Biochemist: The target is a YdhG-like domain-containing protein from a Tissierellia bacterium, possibly just one domain of it.

Target sequence: MKSNVDNYLEQNPRWKEIIIALRELLKPLDLAETISGGDISYTYQGRDVATIESLSRHVSLVFSKGVLLEDTDSVLEEPENGSIINRQLSFTTTEAVADRAEVIADFFDQAIELEKDGVKSVTEPDD

Starting 92-residue minibinder: NIENETEEERKFRKLRNSIMEVVTLLKSSMEKKAPKYKRLHEIFDLIEENKDDEEKLIKYFKDLREALEELGKDIKKDHRFRVLYRLHKELT

Structure prediction before any mutation:
């Protein structure tokens, strides 16, 4: 039986190779991968960490608490939807994914540490 | 109500929601016992406790602006507070 993410890739052939490249970078991390809201969602112990979004002009890797990430090289972008806490990276080629692999890994290390430290948004329950 | 909202009421509601989002994140991420952030924590608590009281929130948003200005360069250099510094310009 194919996974929900495998079905997602079949339905999004334009960005498939970029999404696969991103998923390969994220495989070794202690994150659960699922489909949520029509996007690929990554969670740490049920708490939202990041989302891969397929858009008309690019793939976005969106960090749910991105405003708290230390971004020394100022590579994170603010999303067009006006979110003040999300931050994202945009990709149009697999080369861009490979070129940014270390930066992506660093942002995920920080994001996971935020969840381990119990950092919560207004949309997340106190557990 | 949102359906009969003036432009000024809409701007306040969006600003309130933005500030509440940032306040919640910063409270959970900040060192609670750092003395330089004590006043900021007090204001964050007041904002969260009074989220539905616009008259009190207007006062506390002014207090927030003043506290951010007193912290000065510390706020401008800390990436966690950059968005709050940007929002405080809308508190005028």
């Amino acid at each position: 039986m194919k996974s929900n993410v495998d079905n997602y890739l079949e339905q999004n052939p334009r960005w498939k190779e970029i999404i696969i490249a991103l998923r390969e970078l994220l495989k070794p991390l202690d994150l659960a991968e699922t489909i949520s809201g029509g996007d690929i969602s990554y969670t740490y112990q049920g708490r939202d960490v990041a989302t891969i979004e397929s858009l008309s002009r690019h793939v976005s890797l969106v960090f749910s608490k991105g405003v708290l990430l230390e971004d020394t090289d100022s590579v994170l972008e603010e999303p067009e939807n006006g979110s003040i806490i999300n931050r994202q990276l945009s990709f149009t080629t697999t080369e861009a994914v490979a070129d940014r692999a270390e930066v992506i890994a660093d942002f995920f290390d920080q994001a996971i540490e935020l969840e381990k430290d119990g950092v919560k948004s207004v949309t997340e329950p106190d557990d | 109500n949102i359906e009969n909202e003036t432009e000024e009421e809409r701007k306040f509601r969006k600003l309130r929601n933005s500030i509440m989002e940032v306040v919640t994140l910063l409270k959970s991420s900040m060192e609670k016992k750092a003395p330089k952030y004590k006043r900021l924590h007090e204001i964050f608590d007041l904002i969260e406790e009074n989220k539905d009281d616009e008259e009190k929130l207007i006062k506390y948003f002014k207090d927030l602006r003043e506290a951010l200005e007193e912290l000065g360069k510390d706020i401008k250099k800390d990436h966690r507070f950059r968005v709050l510094y940007r929002l405080h310009k809308e508190l005028t």

Where is the site?

Structural biologist: It spans the target's helical Val67 and Leu68, a loop carrying Ser83, Ile84 and Ile85, and the stretch from Asp117 to Val122. The binder faces it with helices 1 and 5. All structures and binding outcomes here are computational estimates, not measurements.

Biochemist: What does S29D do? The binder's Ser29, in helix 1, rests against the target's Val119.

Structural biologist: It is predicted to be strongly deleterious, with no reliable pose. A carboxylate is probably costly beside that hydrophobic side chain.

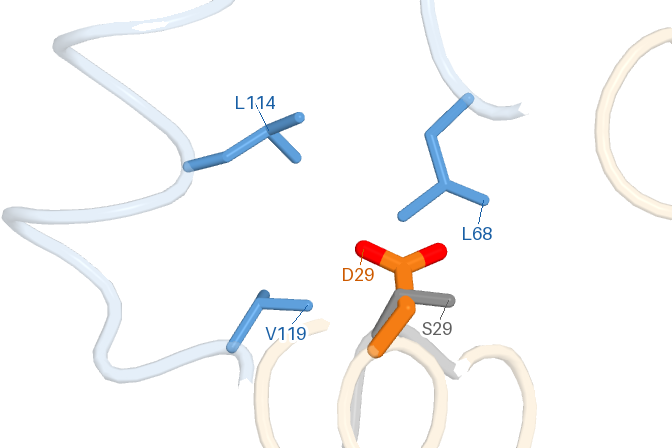
S29D near the target's Leu68, Leu114 and Val119, with the old side chain gray, the new orange and target residues blue. Only one of the repeated predictions is pictured each time, with dashes for its possible hydrogen bonds; the description keeps to bonds found in a majority of the models.

Biochemist: And E21R? Glu21, on the same helix, touches the target's Ile85.

Structural biologist: The mutant ranks far lower and cannot be placed confidently. Arginine's length or reversed charge may suit this spot poorly.

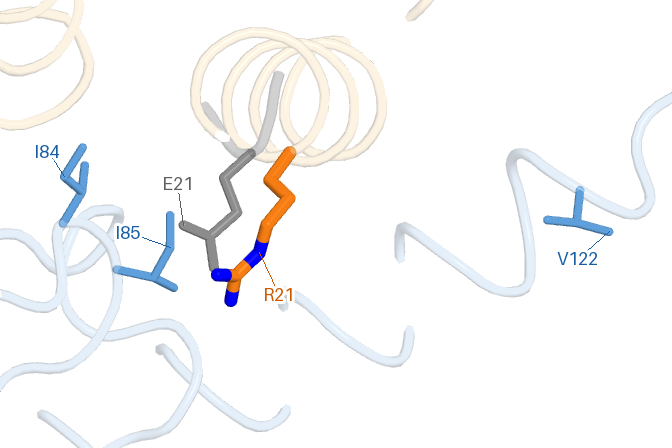
E21R beside the target's Ile84, Ile85 and Val122.

Biochemist: What about E21N/L26M/R86H? Besides Glu21, that replaces Leu26, which grazes the target's Leu68, and helix 5's Arg86, which forms a salt bridge with the target's Glu78 but lies near its Arg87.

Structural biologist: It ranks lower, without a dependable pose. No single edit can be blamed.

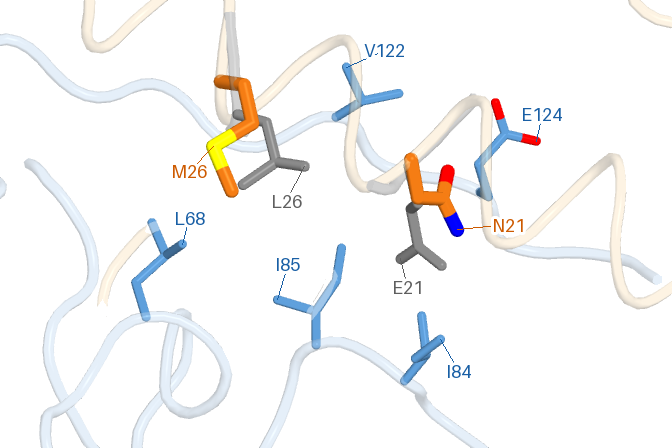
E21N/L26M with the target's Leu68, Ile84 and Ile85.

Biochemist: L25A? Leu25 nestles among the target's Lys65, Leu68, Ile85 and Ser121.

Structural biologist: The prediction is strongly deleterious, and the docking becomes uncertain. Alanine presumably leaves a gap where leucine bridges separate parts of the site.

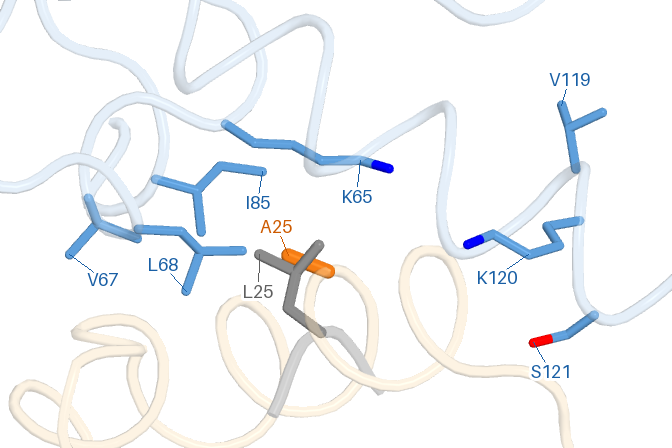
L25A amid the target's Lys65, Leu68, Ile85 and Ser121.

Biochemist: How does S29E fare, at the serine beside the target's Val119?

Structural biologist: Far lower, with no trustworthy pose. Like aspartate, glutamate suggests that this nonpolar patch disfavors negative charge.

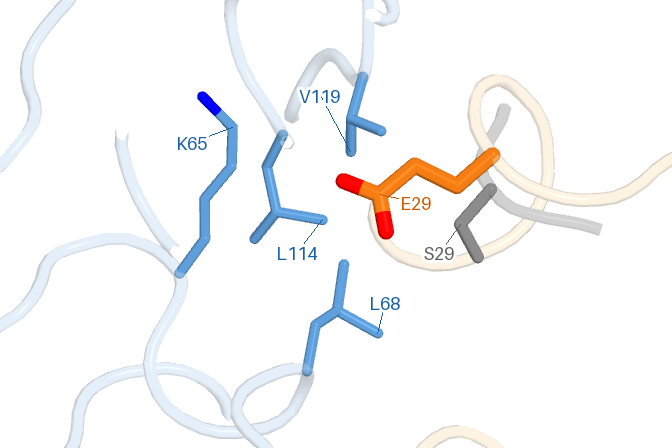
S29E, overlaid on the earlier pose, near the target's Leu68 and Val119.

Biochemist: T24Y? Thr24, in helix 1, meets the target's Ser121 and Val122.

Structural biologist: That is predicted to be neutral, so threonine stays. Tyrosine keeps those contacts and reaches the target's Lys120, so there seems to be room for a ring but little reward.

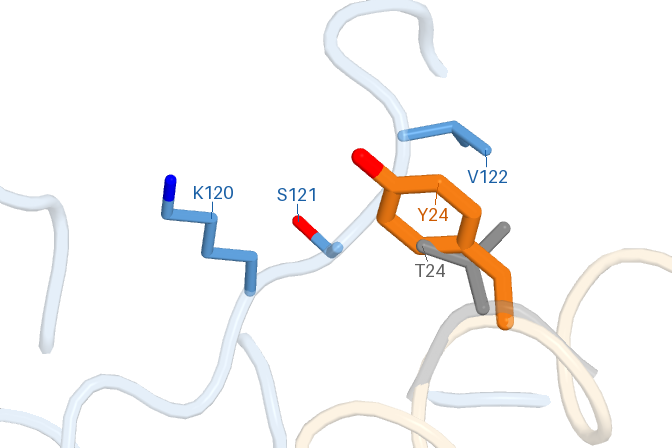
T24Y beside the target's Lys120, Ser121 and Val122.

Biochemist: And L26K, where leucine only brushes the target's Leu68?

Structural biologist: It ranks far lower and yields no convincing complex. So faint a contact hardly explains that; perhaps leucine supports the binder's own fold.

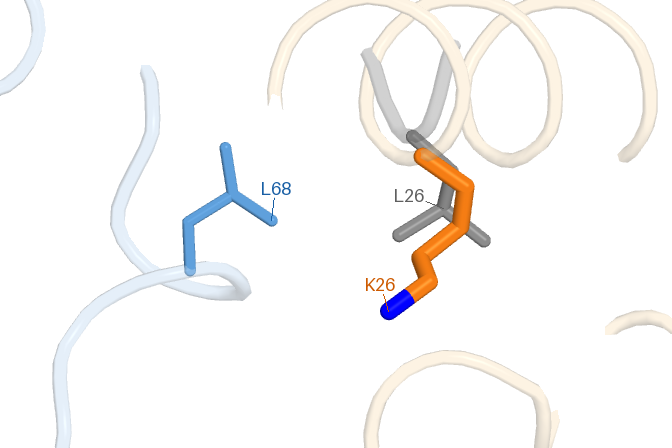
L26K, overlaid on the earlier pose, near the target's Leu68.

Biochemist: What of I2E? Ile2 sits in a loop with no lasting target contact.

Structural biologist: It is predicted to be beneficial and becomes the running best. Glu2 also makes no steady contact, while the binder's Glu21 moves from the target's Ile85 to Ile84. The contacts don't explain the gain.

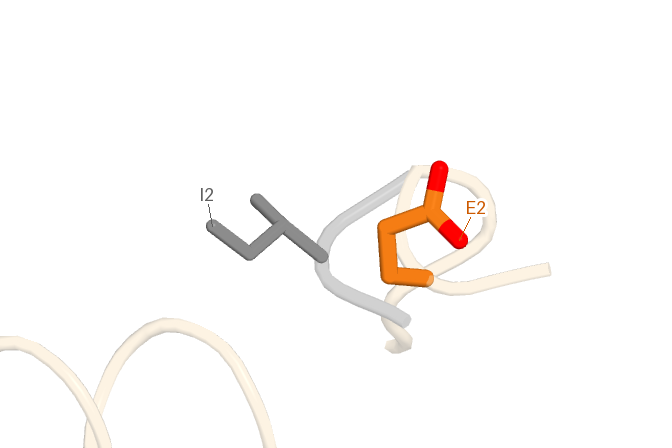
I2E, with the old binder overlaid on the new pose and no target residue close enough to draw.

Biochemist: On that background, N17F/T24S/R80K? Asn17, in helix 1, has no steady partner, Thr24 meets the target's Ser121 and Val122, and Arg80, in helix 5, skims its Leu68.

Structural biologist: This mutant ranks higher, and all three edits carry forward. Phe17 lies against the target's Thr123, Ser24 adds a hydrogen bond to its Val122 backbone, and Lys80 bonds backbone to backbone with its Val67. Any of these might contribute.

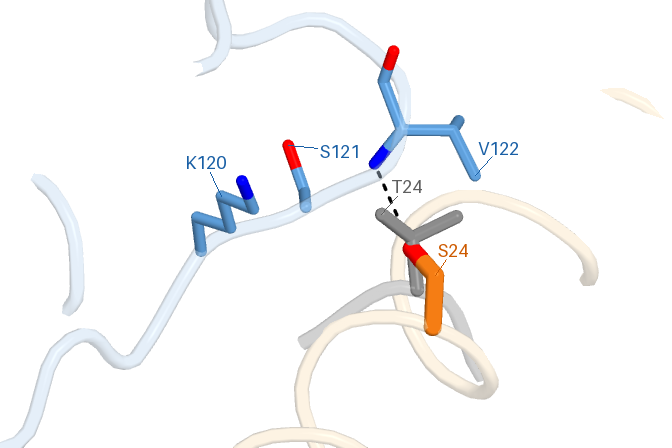
T24S beside the target's Lys120, Ser121 and Val122.

Biochemist: S28L? Ser28, in helix 1, touches the target's Val119 and hydrogen-bonds to the backbone of its Gly118 and Lys120.

Structural biologist: It falls far below the running best. Leucine merely grazes the target's Gly118, and the binder's Ser24 loses hold of Val122 opposite. A small hydroxyl probably fits against this backbone where a bulky hydrocarbon cannot.

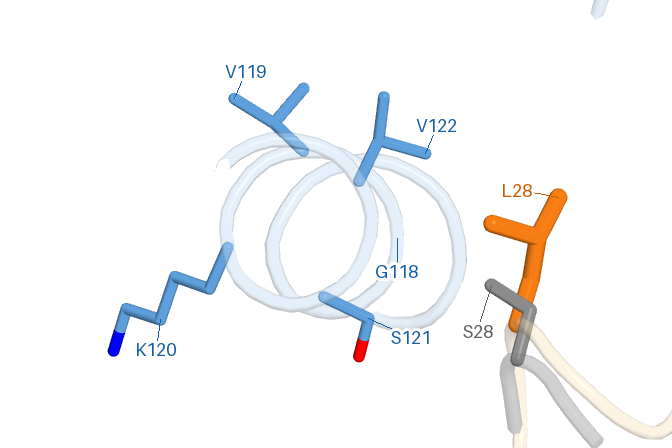
S28L with the target's Gly118, Val119 and Lys120.

Biochemist: How about V22L/K80Q/R86K? Val22 touches the target's Ile84, Lys80 has that backbone bond to its Val67, and Arg86 pairs with its Glu78.

Structural biologist: Together they are predicted to be strongly deleterious. Leu22 and Lys86 keep those partners, but Gln80 only skims the target's Val67 and Leu68, and the binder's His79 loses a hydrogen bond to the target's Asp71. Helix 5 may sit less well, though the responsible edit is unclear.

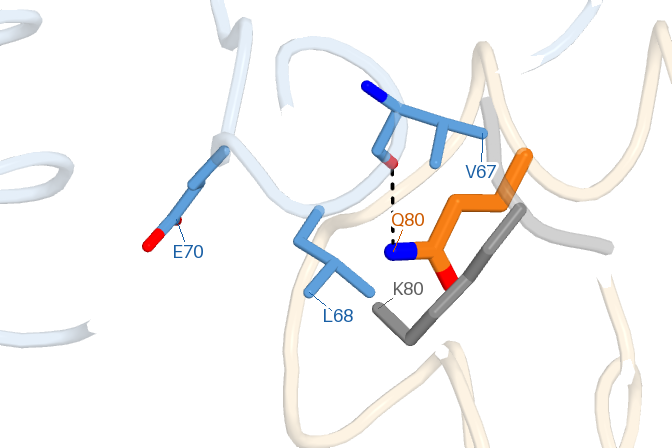
K80Q near the target's Val67, Leu68 and Glu70.

Biochemist: S24D/L26M/R86E? These replace the serine bonded to the target's Val122 backbone, the leucine grazing its Leu68 and the arginine paired with its Glu78.

Structural biologist: The mutant ranks far lower. Asp24 touches the target's Val122 without the hydrogen bond, Met26 still grazes its Leu68, and Glu86 has no steady partner. Losing the hydrogen bond or the salt bridge could each matter.

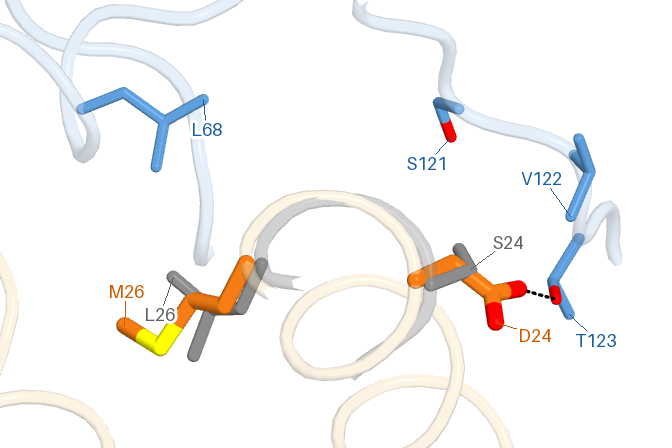
S24D/L26M with the target's Leu68, Ser121 and Val122.

Biochemist: And S29I? In the running best, Ser29 touches the target's Leu68 and Val119.

Structural biologist: It is predicted to be beneficial and is kept. Ile29 contacts the target's Val119, and the pose shifts: the binder's Phe17 and Glu21 reach the target's Ser83, while its own Val22 leaves the target's Ile84. A hydrocarbon plausibly suits the patch that disfavors both acids, though the shift may contribute too.

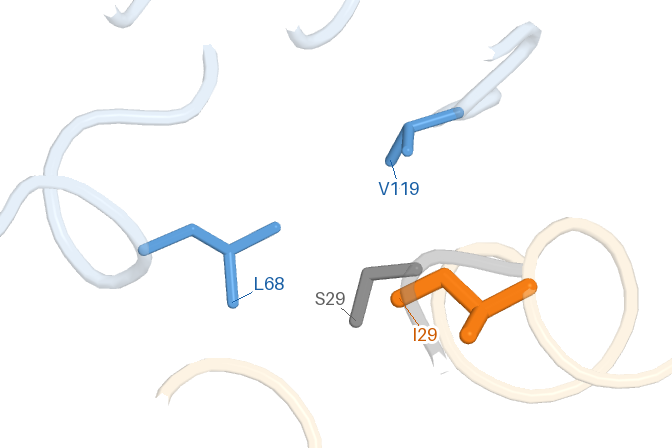
S29I near the target's Leu68 and Val119.

Biochemist: S18F/S24Q/I29V? Ser18 touches the target's Ile84, Ser24 now bonds to its backbone from Lys120 to Val122, and Ile29 meets its Val119.

Structural biologist: That ranks lower. Phe18 and Val29 keep their partners, but Gln24 lies along the loop without the hydrogen bonds, and the contacts with the target's Ser83 vanish. Those losses may be the cost, though no edit is isolated.

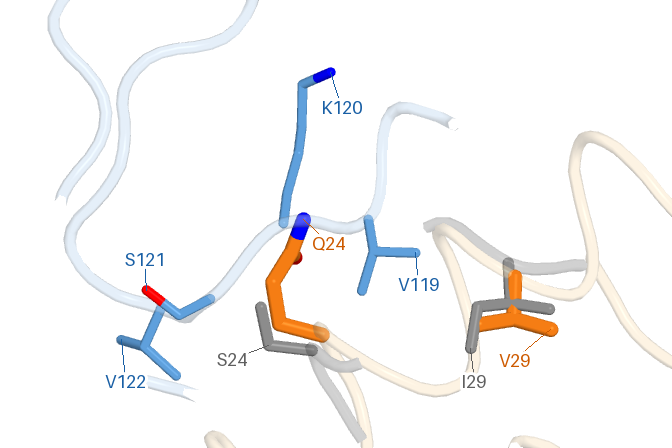
S24Q/I29V beside the target's Val119, Lys120, Ser121 and Val122.

Biochemist: L84F? The binder's Leu84, in helix 5, leans on the target's Leu68.

Structural biologist: The prediction is deleterious. Phenylalanine makes only glancing contact there, and the binder's Phe17 leaves the target's Ser83. The rigid ring probably fits less snugly.

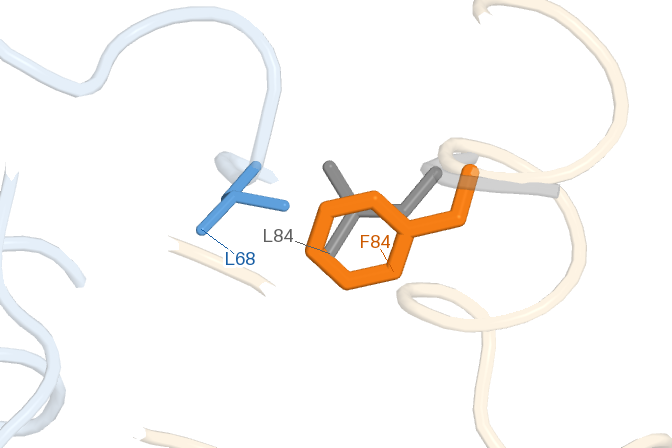
L84F near the target's Leu68.

Biochemist: What about L25H? Leu25 still sits among the target's Lys65, Leu68, Ile85 and Ser121, with a backbone bond to its Lys120.

Structural biologist: It ranks far lower, and no pose is credible. Taken with alanine, this suggests the position needs both bulk and hydrophobicity.

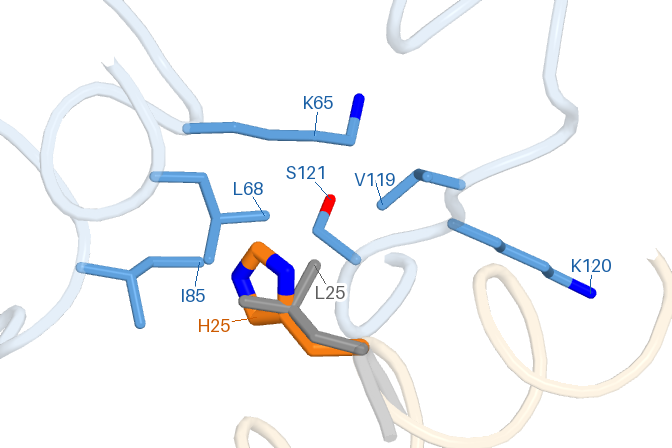
L25H, overlaid on the earlier pose, amid the target's Lys65, Leu68, Ile85 and Ser121.

Biochemist: And F17M/K32D/L91A? Phe17 touches the target's Ser83, Lys32 lies against its Asp117 and bonds to that residue's backbone, and Leu91 meets its Ile84.

Structural biologist: They are predicted to be strongly deleterious, leaving the binder's placement unresolved. Asp32 could repel the target's Asp117, and the other edits may remove packing, but their effects cannot be separated.

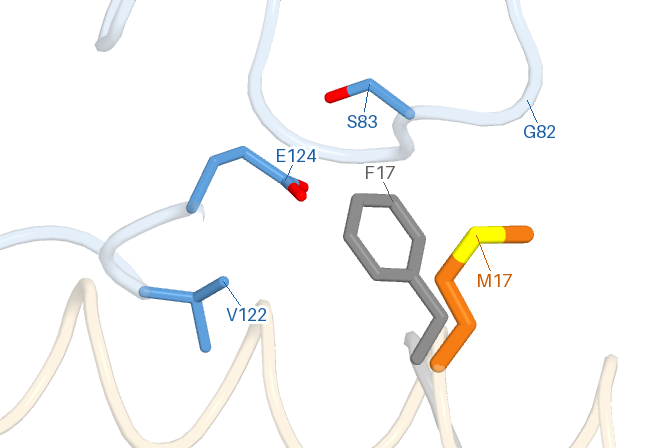
F17M, overlaid on the earlier pose, near the target's Gly82, Ser83 and Val122.

Biochemist: Which design is best overall?

Structural biologist: The one carrying I2E/N17F/T24S/R80K/S29I. It ranks far higher than the start, and its predicted interface is confident.

Final sequence: NEENETEEERKFRKLRFSIMEVVSLLKSIMEKKAPKYKRLHEIFDLIEENKDDEEKLIKYFKDLREALEELGKDIKKDHKFRVLYRLHKELT

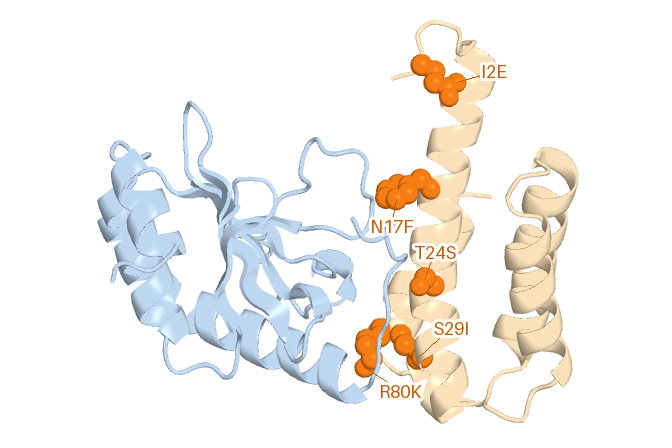
The final complex, with the target pale blue, the binder pale orange and side chains that differ from the start as orange spheres.

Biochemist: So what does this target want from a binder?

Structural biologist: The predictions favor a hydrophobic center flanked by hydrogen bonds. On helix 1, that means leucine at 25 between the target's Leu68 and Ile85, isoleucine at 29 against its Val119, serine at 28 against its Lys120 backbone, and glutamate at 21 by its Ser83. Ser24, Phe17 and Lys32 add contacts, though their individual value is unproven. On helix 5, His79 bonds to the target's Leu68 backbone, while Lys80, Val83, Leu84, Leu87 and Leu91 cover its Val67, Leu68 and Ile84.

In the binder, the predictions argue against acids at 29, alanine or histidine at 25, arginine at 21, lysine at 26, leucine at 28 and phenylalanine at 84.